# Tuning a nanobody against a DUF4399 protein, swap by swap

The target was a DUF4399 domain-containing protein from Leptolyngbyaceae: MLMVPAGQPVPEITVDIFPDPVNGWNLQVQTANWTFAPEAVNTASNLTEGHGHLYINGEQVTRIYGEWYHLPSLPPGEHVVTVGLNANGHEMLMYEGEPIEASVTVIVPDTAANM

The starting binder was a 120-residue nanobody: QVQLQESGGGLVQPGGSLRLSCTASESIFRFNRMGWYRQISGKERELVARIFSIMGRTDYSDSVKGRFTITRDNTKNTVYLQMNSLKRGDTAVYYCNARQRVGLKAEDIWGQGTQVTVSS

Folding the sequences together gives this model.
Amino acid sequence: MLMVPAGQPVPEITVDIFPDPVNGWNLQVQTANWTFAPEAVNTASNLTEGHGHLYINGEQVTRIYGEWYHLPSLPPGEHVVTVGLNANGHEMLMYEGEPIEASVTVIVPDTAANM
Amino acid sequence: QVQLQESGGGLVQPGGSLRLSCTASESIFRFNRMGWYRQISGKERELVARIFSIMGRTDYSDSVKGRFTITRDNTKNTVYLQMNSLKRGDTAVYYCNARQRVGLKAEDIWGQGTQVTVSS
């Protein structure tokens, strides 16, 4: 874990989600004071660049390296989609004792068969 | 509006056990963390235990480490506090808390509180 100290710019993240016209959803990740740096993964960490970790209902499913991510189908039900910021060494970034993250909720309806 | 419903408080003898429950009206994964705070009469609210939404990491205050355990049941949107080896100094109103951070703004949601009294 890496703690971002008070008194300097703190990375910020927000997420939004949009239905994809063909299938699944398109997740939009917006940040401030942060640079996605996929080319620097596994190198020395700093507090201004790295990647995102994607969680669904608290379980990590993949990494995110940019503003847009296509989320394929999800089973019916409620899914909380969370993106947290991680440094190049894979440390979770923290501010005031909490992960720097954002969440959005997706409700996937039961698709009735067309009968 | 998210609501937190606490239960499980009561009167117990020193050395006894209680289990507190806190059920959220929405998925607990929407919060950065949930936890328990307590207010001993005449003092400020203090952290007891918390559990983070991602990966389920836990933190405890030093005064309860080894005696209290926080857990969650994701299917019931419920967080539990198992309190063992209770002492008179644990007497307090216990509050469930959920925190959601949006950007740099944090919003806290509090339960109504449940009384725990440790007395012979």

The site combined target strands, carrying Y55, V80, T82 and E101, with loops carrying N57, G58, M92, E98 and P99. All three of the nanobody's binding loops, CDR1 to CDR3, reached the target. Numbering runs sequentially along each chain and follows no antibody scheme.

Every structure and binding outcome here was computed, and none was measured in an assay. A script chose each swap and applied it to the best design so far, called the template.

## 1. M55E

Binder M55, in CDR2, lay against target Y55 and shared a backbone hydrogen bond with target G58. With glutamate there, predicted binding improved, and this design became the template.

E55 kept both contacts and added a hydrogen bond to target Y55, although binder L104 lost touch with target Y95. Glutamate probably suited the spot because it can both rest against a tyrosine and accept a bond from its hydroxyl.

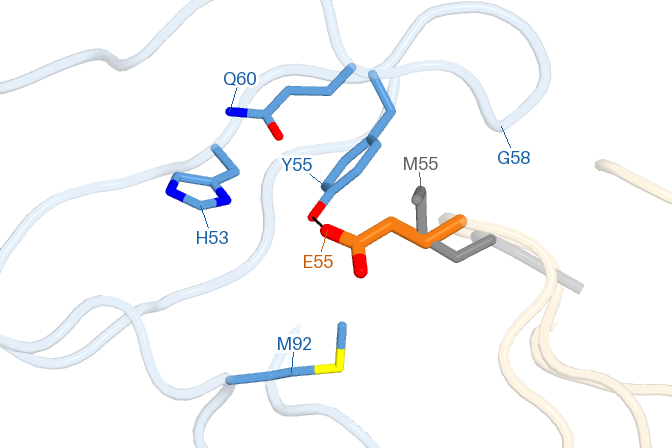
M55E beside target Y55, G58 and Q60, with the old side chain in gray, the new one in orange and target residues in blue. These views use one predicted model apiece and draw its polar contacts as dashes; some don't hold up in repeat predictions, and the text doesn't count them.

## 2. F29R

In CDR1, the ring of F29 covered target N57, G58 and V80. The arginine version was a poorer predicted binder and was dropped.

R29 only grazed target N57 and V80. Binder N32 also lost its hydrogen bond to target E101, and binder R33 its packing against target E98. A flexible, charged chain was probably a poor cover for this small, partly nonpolar patch.

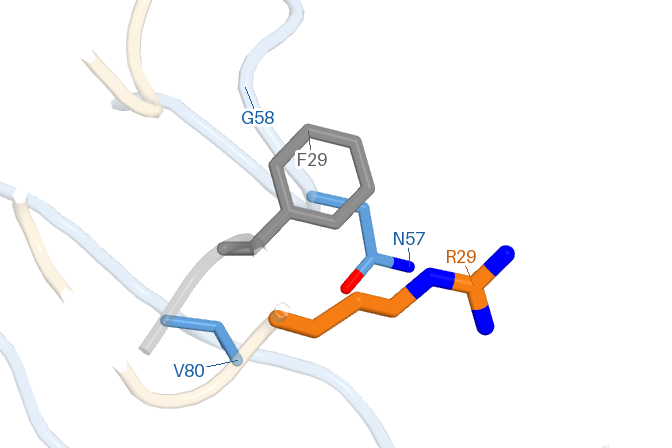
F29R with target N57, G58 and V80.

## 3. R33K

CDR1's R33 leaned on target E98 and formed a salt bridge with it. Lysine underperformed in silico, so the template stood.

K33 made both kinds of contact, and binder R101 even gained a salt bridge to target E98. The contacts did not explain the decline.

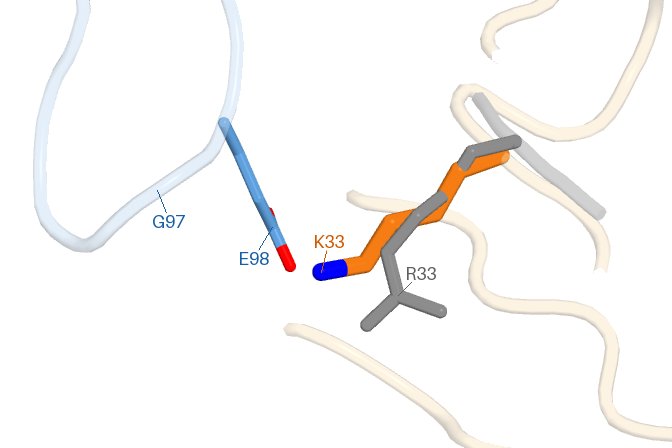
R33K near target G97 and E98.

## 4. S53R

The small CDR2 residue S53 just brushed target G58. Swapping in arginine gave a better predicted binder and a new template.

R53 formed a salt bridge with target E101 and a hydrogen bond with target S103, suggesting that reach and positive charge paid off. Binder I54 also settled against target E101, and binder R101 paired with target E98. These gains apparently outweighed three losses: binder N32's bond to target E101, binder E55's bond to target Y55, and binder R33's packing against target E98.

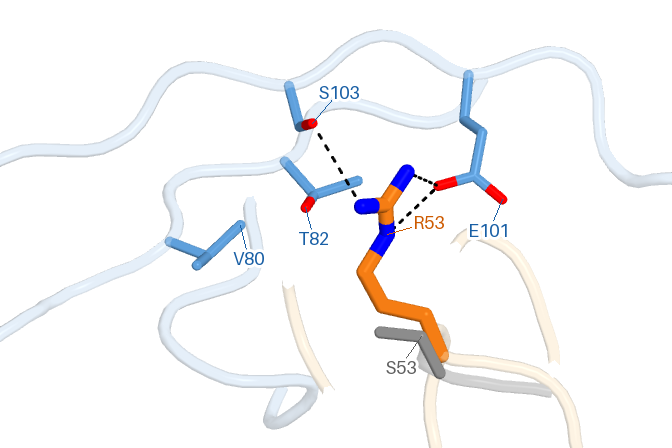
S53R among target T82, E101 and S103.

## 5. F29L

Binder F29 still rested on target N57, G58 and V80. Leucine left predicted binding essentially unchanged, and the template kept phenylalanine.

L29 packed against target N57 alone. Given the arginine result, nonpolar character seemed to matter more here than the ring itself.

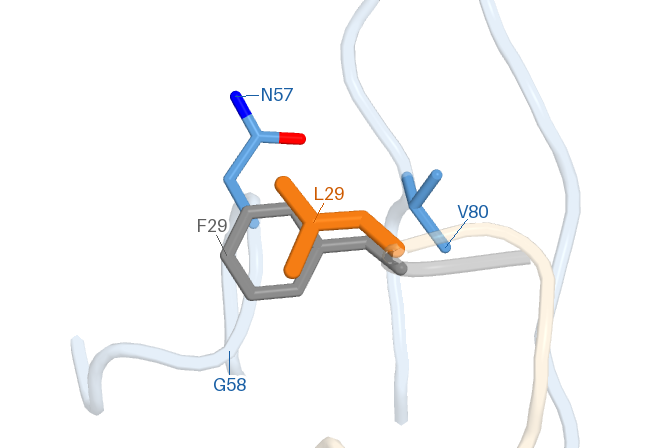
F29L beside target N57, G58 and V80.

## 6. R30F

In the template, R30 of CDR1 made a salt bridge with target E78. Predicted binding was reduced with phenylalanine, and the swap was discarded.

F30 lay across target E78, V80 and T105. It touched more residues, but that packing apparently could not replace the charge pair.

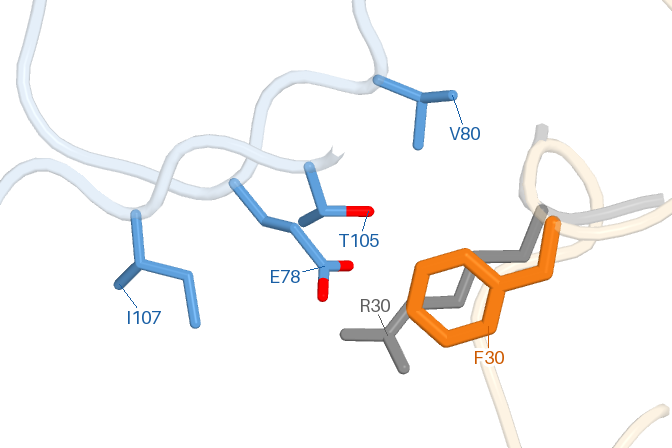
R30F with target E78, V80 and T105.

## 7. E55W

Binder E55 sat against target Y55, its backbone bonded to that of target G58. The tryptophan design was a far poorer predicted binder and went no further.

W55 only skimmed those two residues, and the backbone bond was gone, though binder N32 regained its bond to target E101. Methionine and glutamate had both fitted, so the bulky double ring probably kept CDR2 from seating closely.

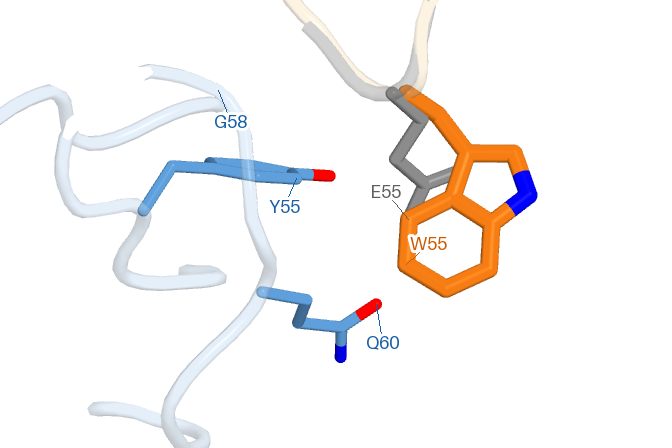
E55W near target Y55, G58 and Q60.

## 8. R53M

Binder R53 held target E101 by a salt bridge and target S103 by a hydrogen bond. Methionine sharply reduced predicted binding, so arginine stayed.

The variant could not be placed reliably on the target, leaving its contacts unknown. Methionine is long but uncharged, which suggests that arginine's advantage over serine involved its charged tip.

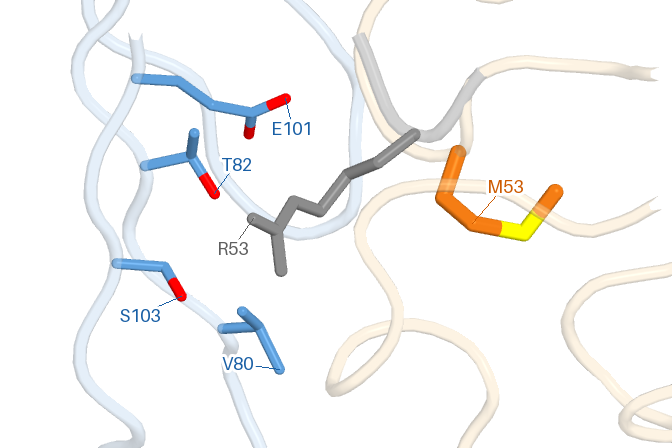
R53M laid onto the template's pose, with target T82, E101 and S103.

## 9. S27R

S27, in CDR1, made only glancing contact with target E78. Arginine here underperformed badly in silico and was not kept.

No trustworthy binding arrangement emerged, so the cause was unclear. A nearby acid was evidently not enough to make an added positive charge useful.

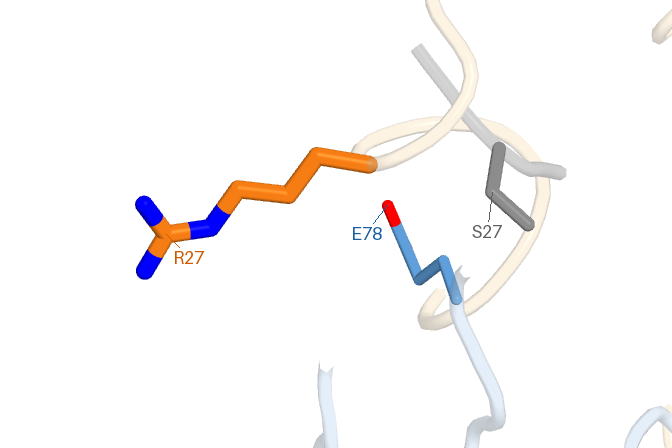
S27R overlaid on the template's pose, near target E78.

## 10. R33Y

By now, binder R33 kept only its salt bridge with target E98. The tyrosine design outperformed the template in silico and replaced it.

Y33 packed against target E98, and binder E55 recovered its hydrogen bond to target Y55. With binder R99 and R101 already paired to target E98, a ring may have served better than a third positive charge, whether from arginine or lysine.

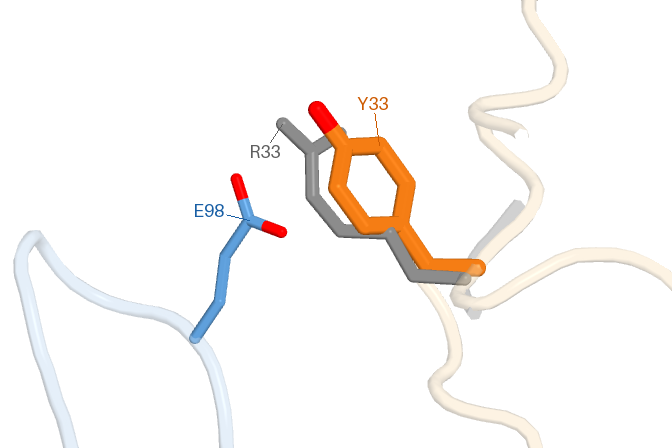
R33Y beside target E98.

## 11. V102I

V102, in CDR3, had no consistent contact with the target. Predicted binding was about the same with isoleucine, and valine remained.

I102 found no steady partner either, so its extra carbon probably had little to act on.

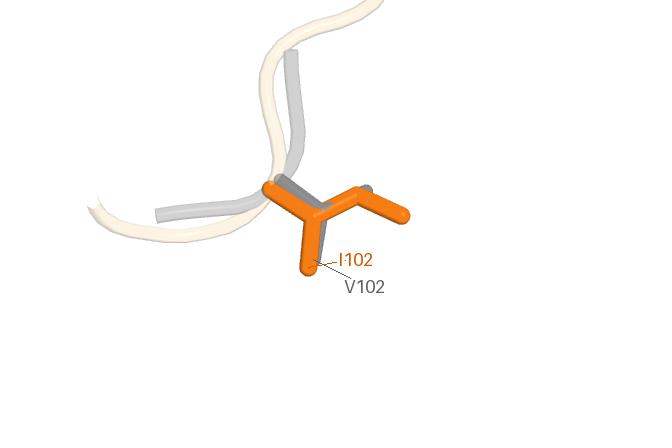
V102I, with no target residue close enough to draw.

## 12. R99N

CDR3's R99 supplied one of the salt bridges to target E98. Asparagine made a much poorer predicted binder, leaving the template as it was.

The modelled complex was too uncertain to yield contacts. Being short and neutral, asparagine could not reproduce the salt bridge, a plausible cause of the drop.

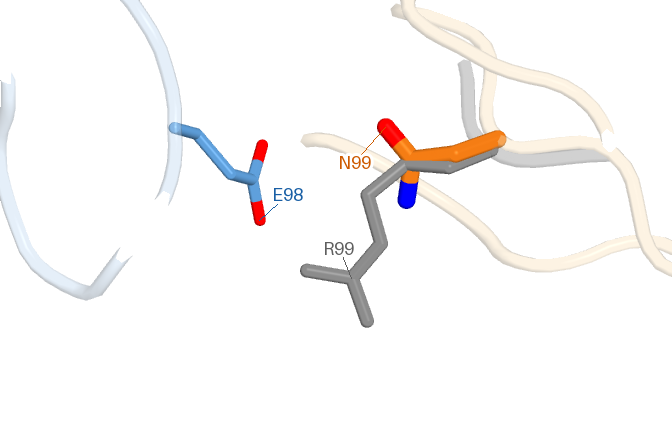
R99N placed on the template's pose, with target E98.

## 13. I54H

I54, in CDR2, nestled among target Y55, T82, M92 and E101. Predicted binding was greatly reduced with histidine, and the design was set aside.

H54 retained only target Y55 and T82. Binder E55 lost its backbone bond to target G58, while binder R57 picked up target M1. A flat, polar ring probably fitted poorly where a branched, nonpolar chain had sat, disturbing its neighbor too.

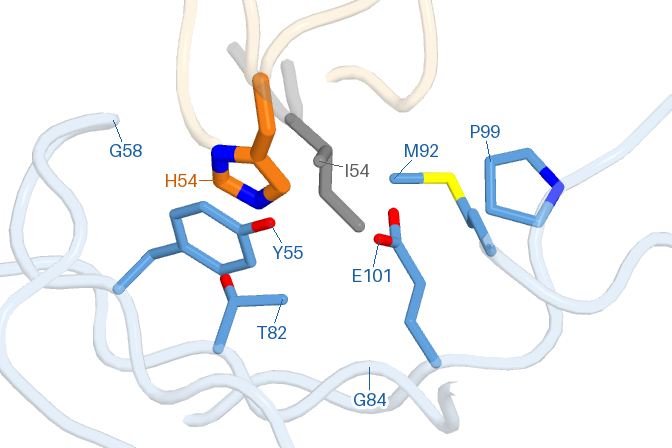
I54H among target Y55, T82, M92 and E101.

## 14. N32R

In the template, CDR1's N32 lightly touched target E101. The arginine design underperformed by a wide margin in silico and was dropped.

Yet R32 formed a salt bridge with target E98, bonded to the backbones of target P99 and E101, and packed against the latter. Binder I54 also gained target P99. Binder R101 lost its bridge to target E98, hinting at competition between arginines, but the contacts did not account for so large a decline.

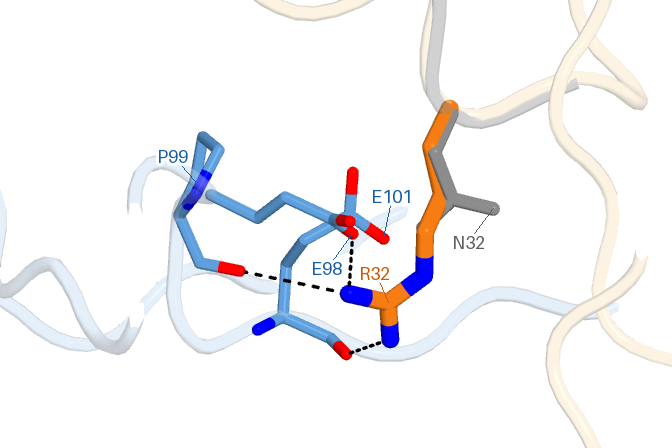
N32R with target E98, P99 and E101.

## 15. F52Y

F52, in CDR2, pressed against target E98 and P99. Tyrosine reduced predicted binding, so phenylalanine stayed.

Y52 kept target P99 and hydrogen-bonded to the backbone of target G97, but no longer packed against target E98. Binder R50 lost its own bond to that backbone, so the new hydroxyl seemingly traded one bond for another at the cost of packing.

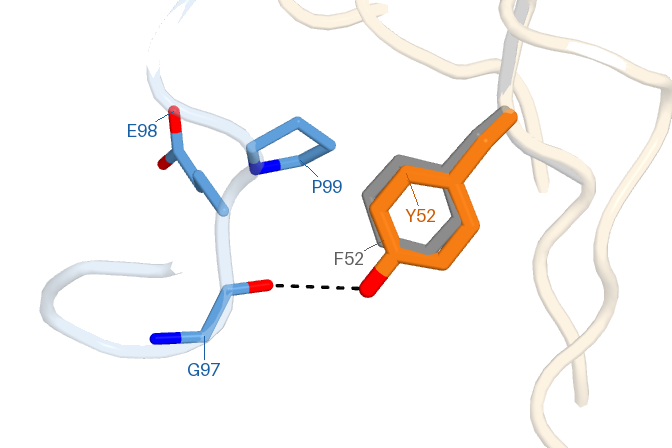
F52Y beside target G97, E98 and P99.

## 16. N32G

Binder N32, with its faint contact to target E101, was next swapped for glycine. The result was a far poorer predicted binder, which was not carried forward.

It had no dependable placement on the target. Since both a larger and a smaller residue fared badly, asparagine may have helped to shape CDR1.

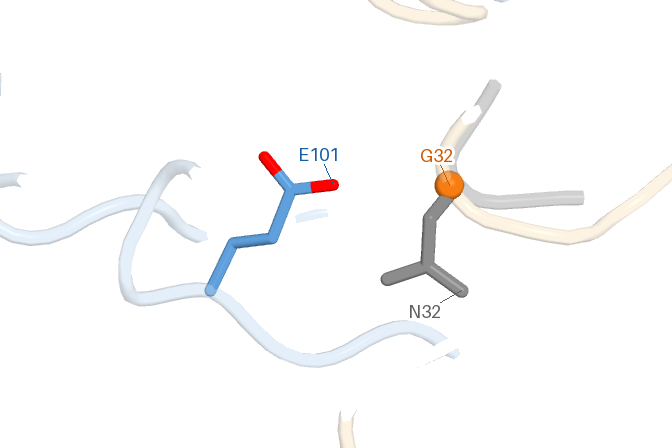
N32G superimposed on the template's pose, near target E101.

## 17. R30K

Binder R30 was still paired with target E78. With lysine, predicted binding held about level, and the template kept arginine.

K30 preserved the salt bridge and touched target T105, while binder R57 gained target M1. Set beside the phenylalanine result, this pointed to positive charge as the useful feature.

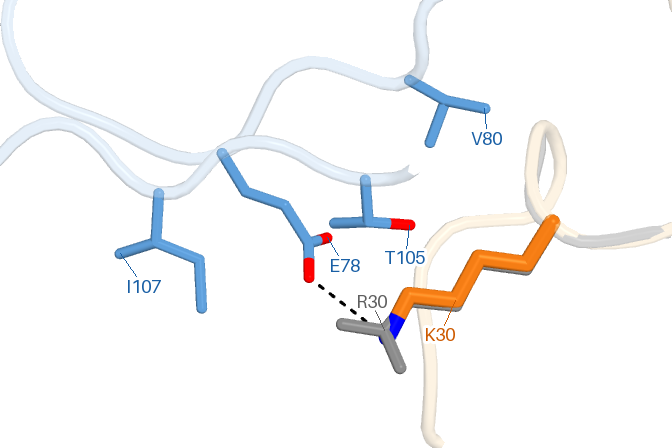
R30K near target E78, V80 and T105.

## 18. F52D

The ring of binder F52 lay on target E98 and P99. Replacing it with aspartate reduced predicted binding steeply, and the swap was rejected.

D52 made no lasting target contact, although binder N32 bonded to target E101 and binder Y33 reached target P99. As with tyrosine, lost packing probably hurt, here perhaps compounded by repulsion from target E98.

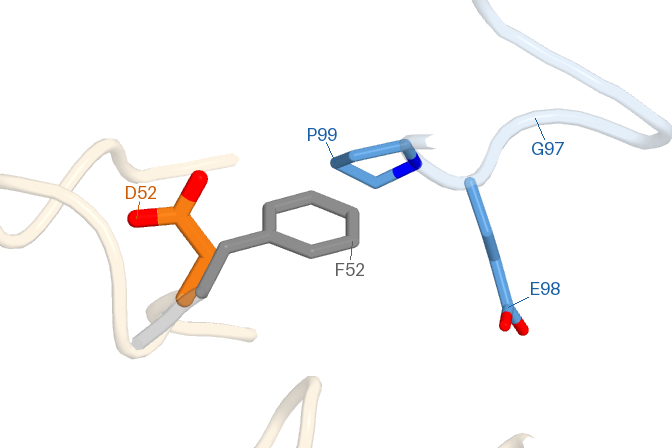
F52D with target G97, E98 and P99.

## What this target wants from a binder

The best design was design 10, carrying R33Y+S53R+M55E: QVQLQESGGGLVQPGGSLRLSCTASESIFRFNYMGWYRQISGKERELVARIFRIEGRTDYSDSVKGRFTITRDNTKNTVYLQMNSLKRGDTAVYYCNARQRVGLKAEDIWGQGTQVTVSS

It was a far better predicted binder than the starting nanobody, though confidence in its modelled interface was moderate.

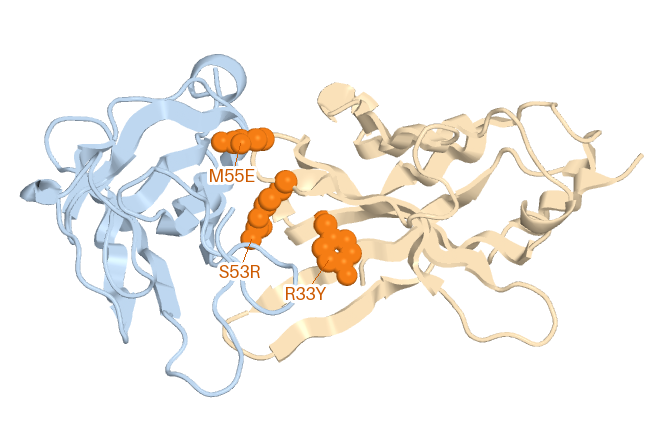
The whole final complex, with the target in pale blue, the binder in pale orange and the side chains of R33Y+S53R+M55E as orange spheres.

The predictions favored a closely seated CDR2 on the binder. That meant a plain aromatic ring at F52, a branched nonpolar chain at I54, and a slender hydrogen-bond acceptor at E55, lying against target Y55 with its backbone bonded to target G58. In CDR1, they favored phenylalanine or leucine at 29, asparagine at 32 and tyrosine at 33.

They also favored positive charges matched to particular acids: binder R30 or K30 for target E78, binder R53 for target E101, and binder R99 for target E98.

On this computed evidence, the binder swaps to avoid were those that removed these charges, put a bulky ring at 55, added polarity at 52 or 54, replaced N32, or introduced arginine at 27 or 29.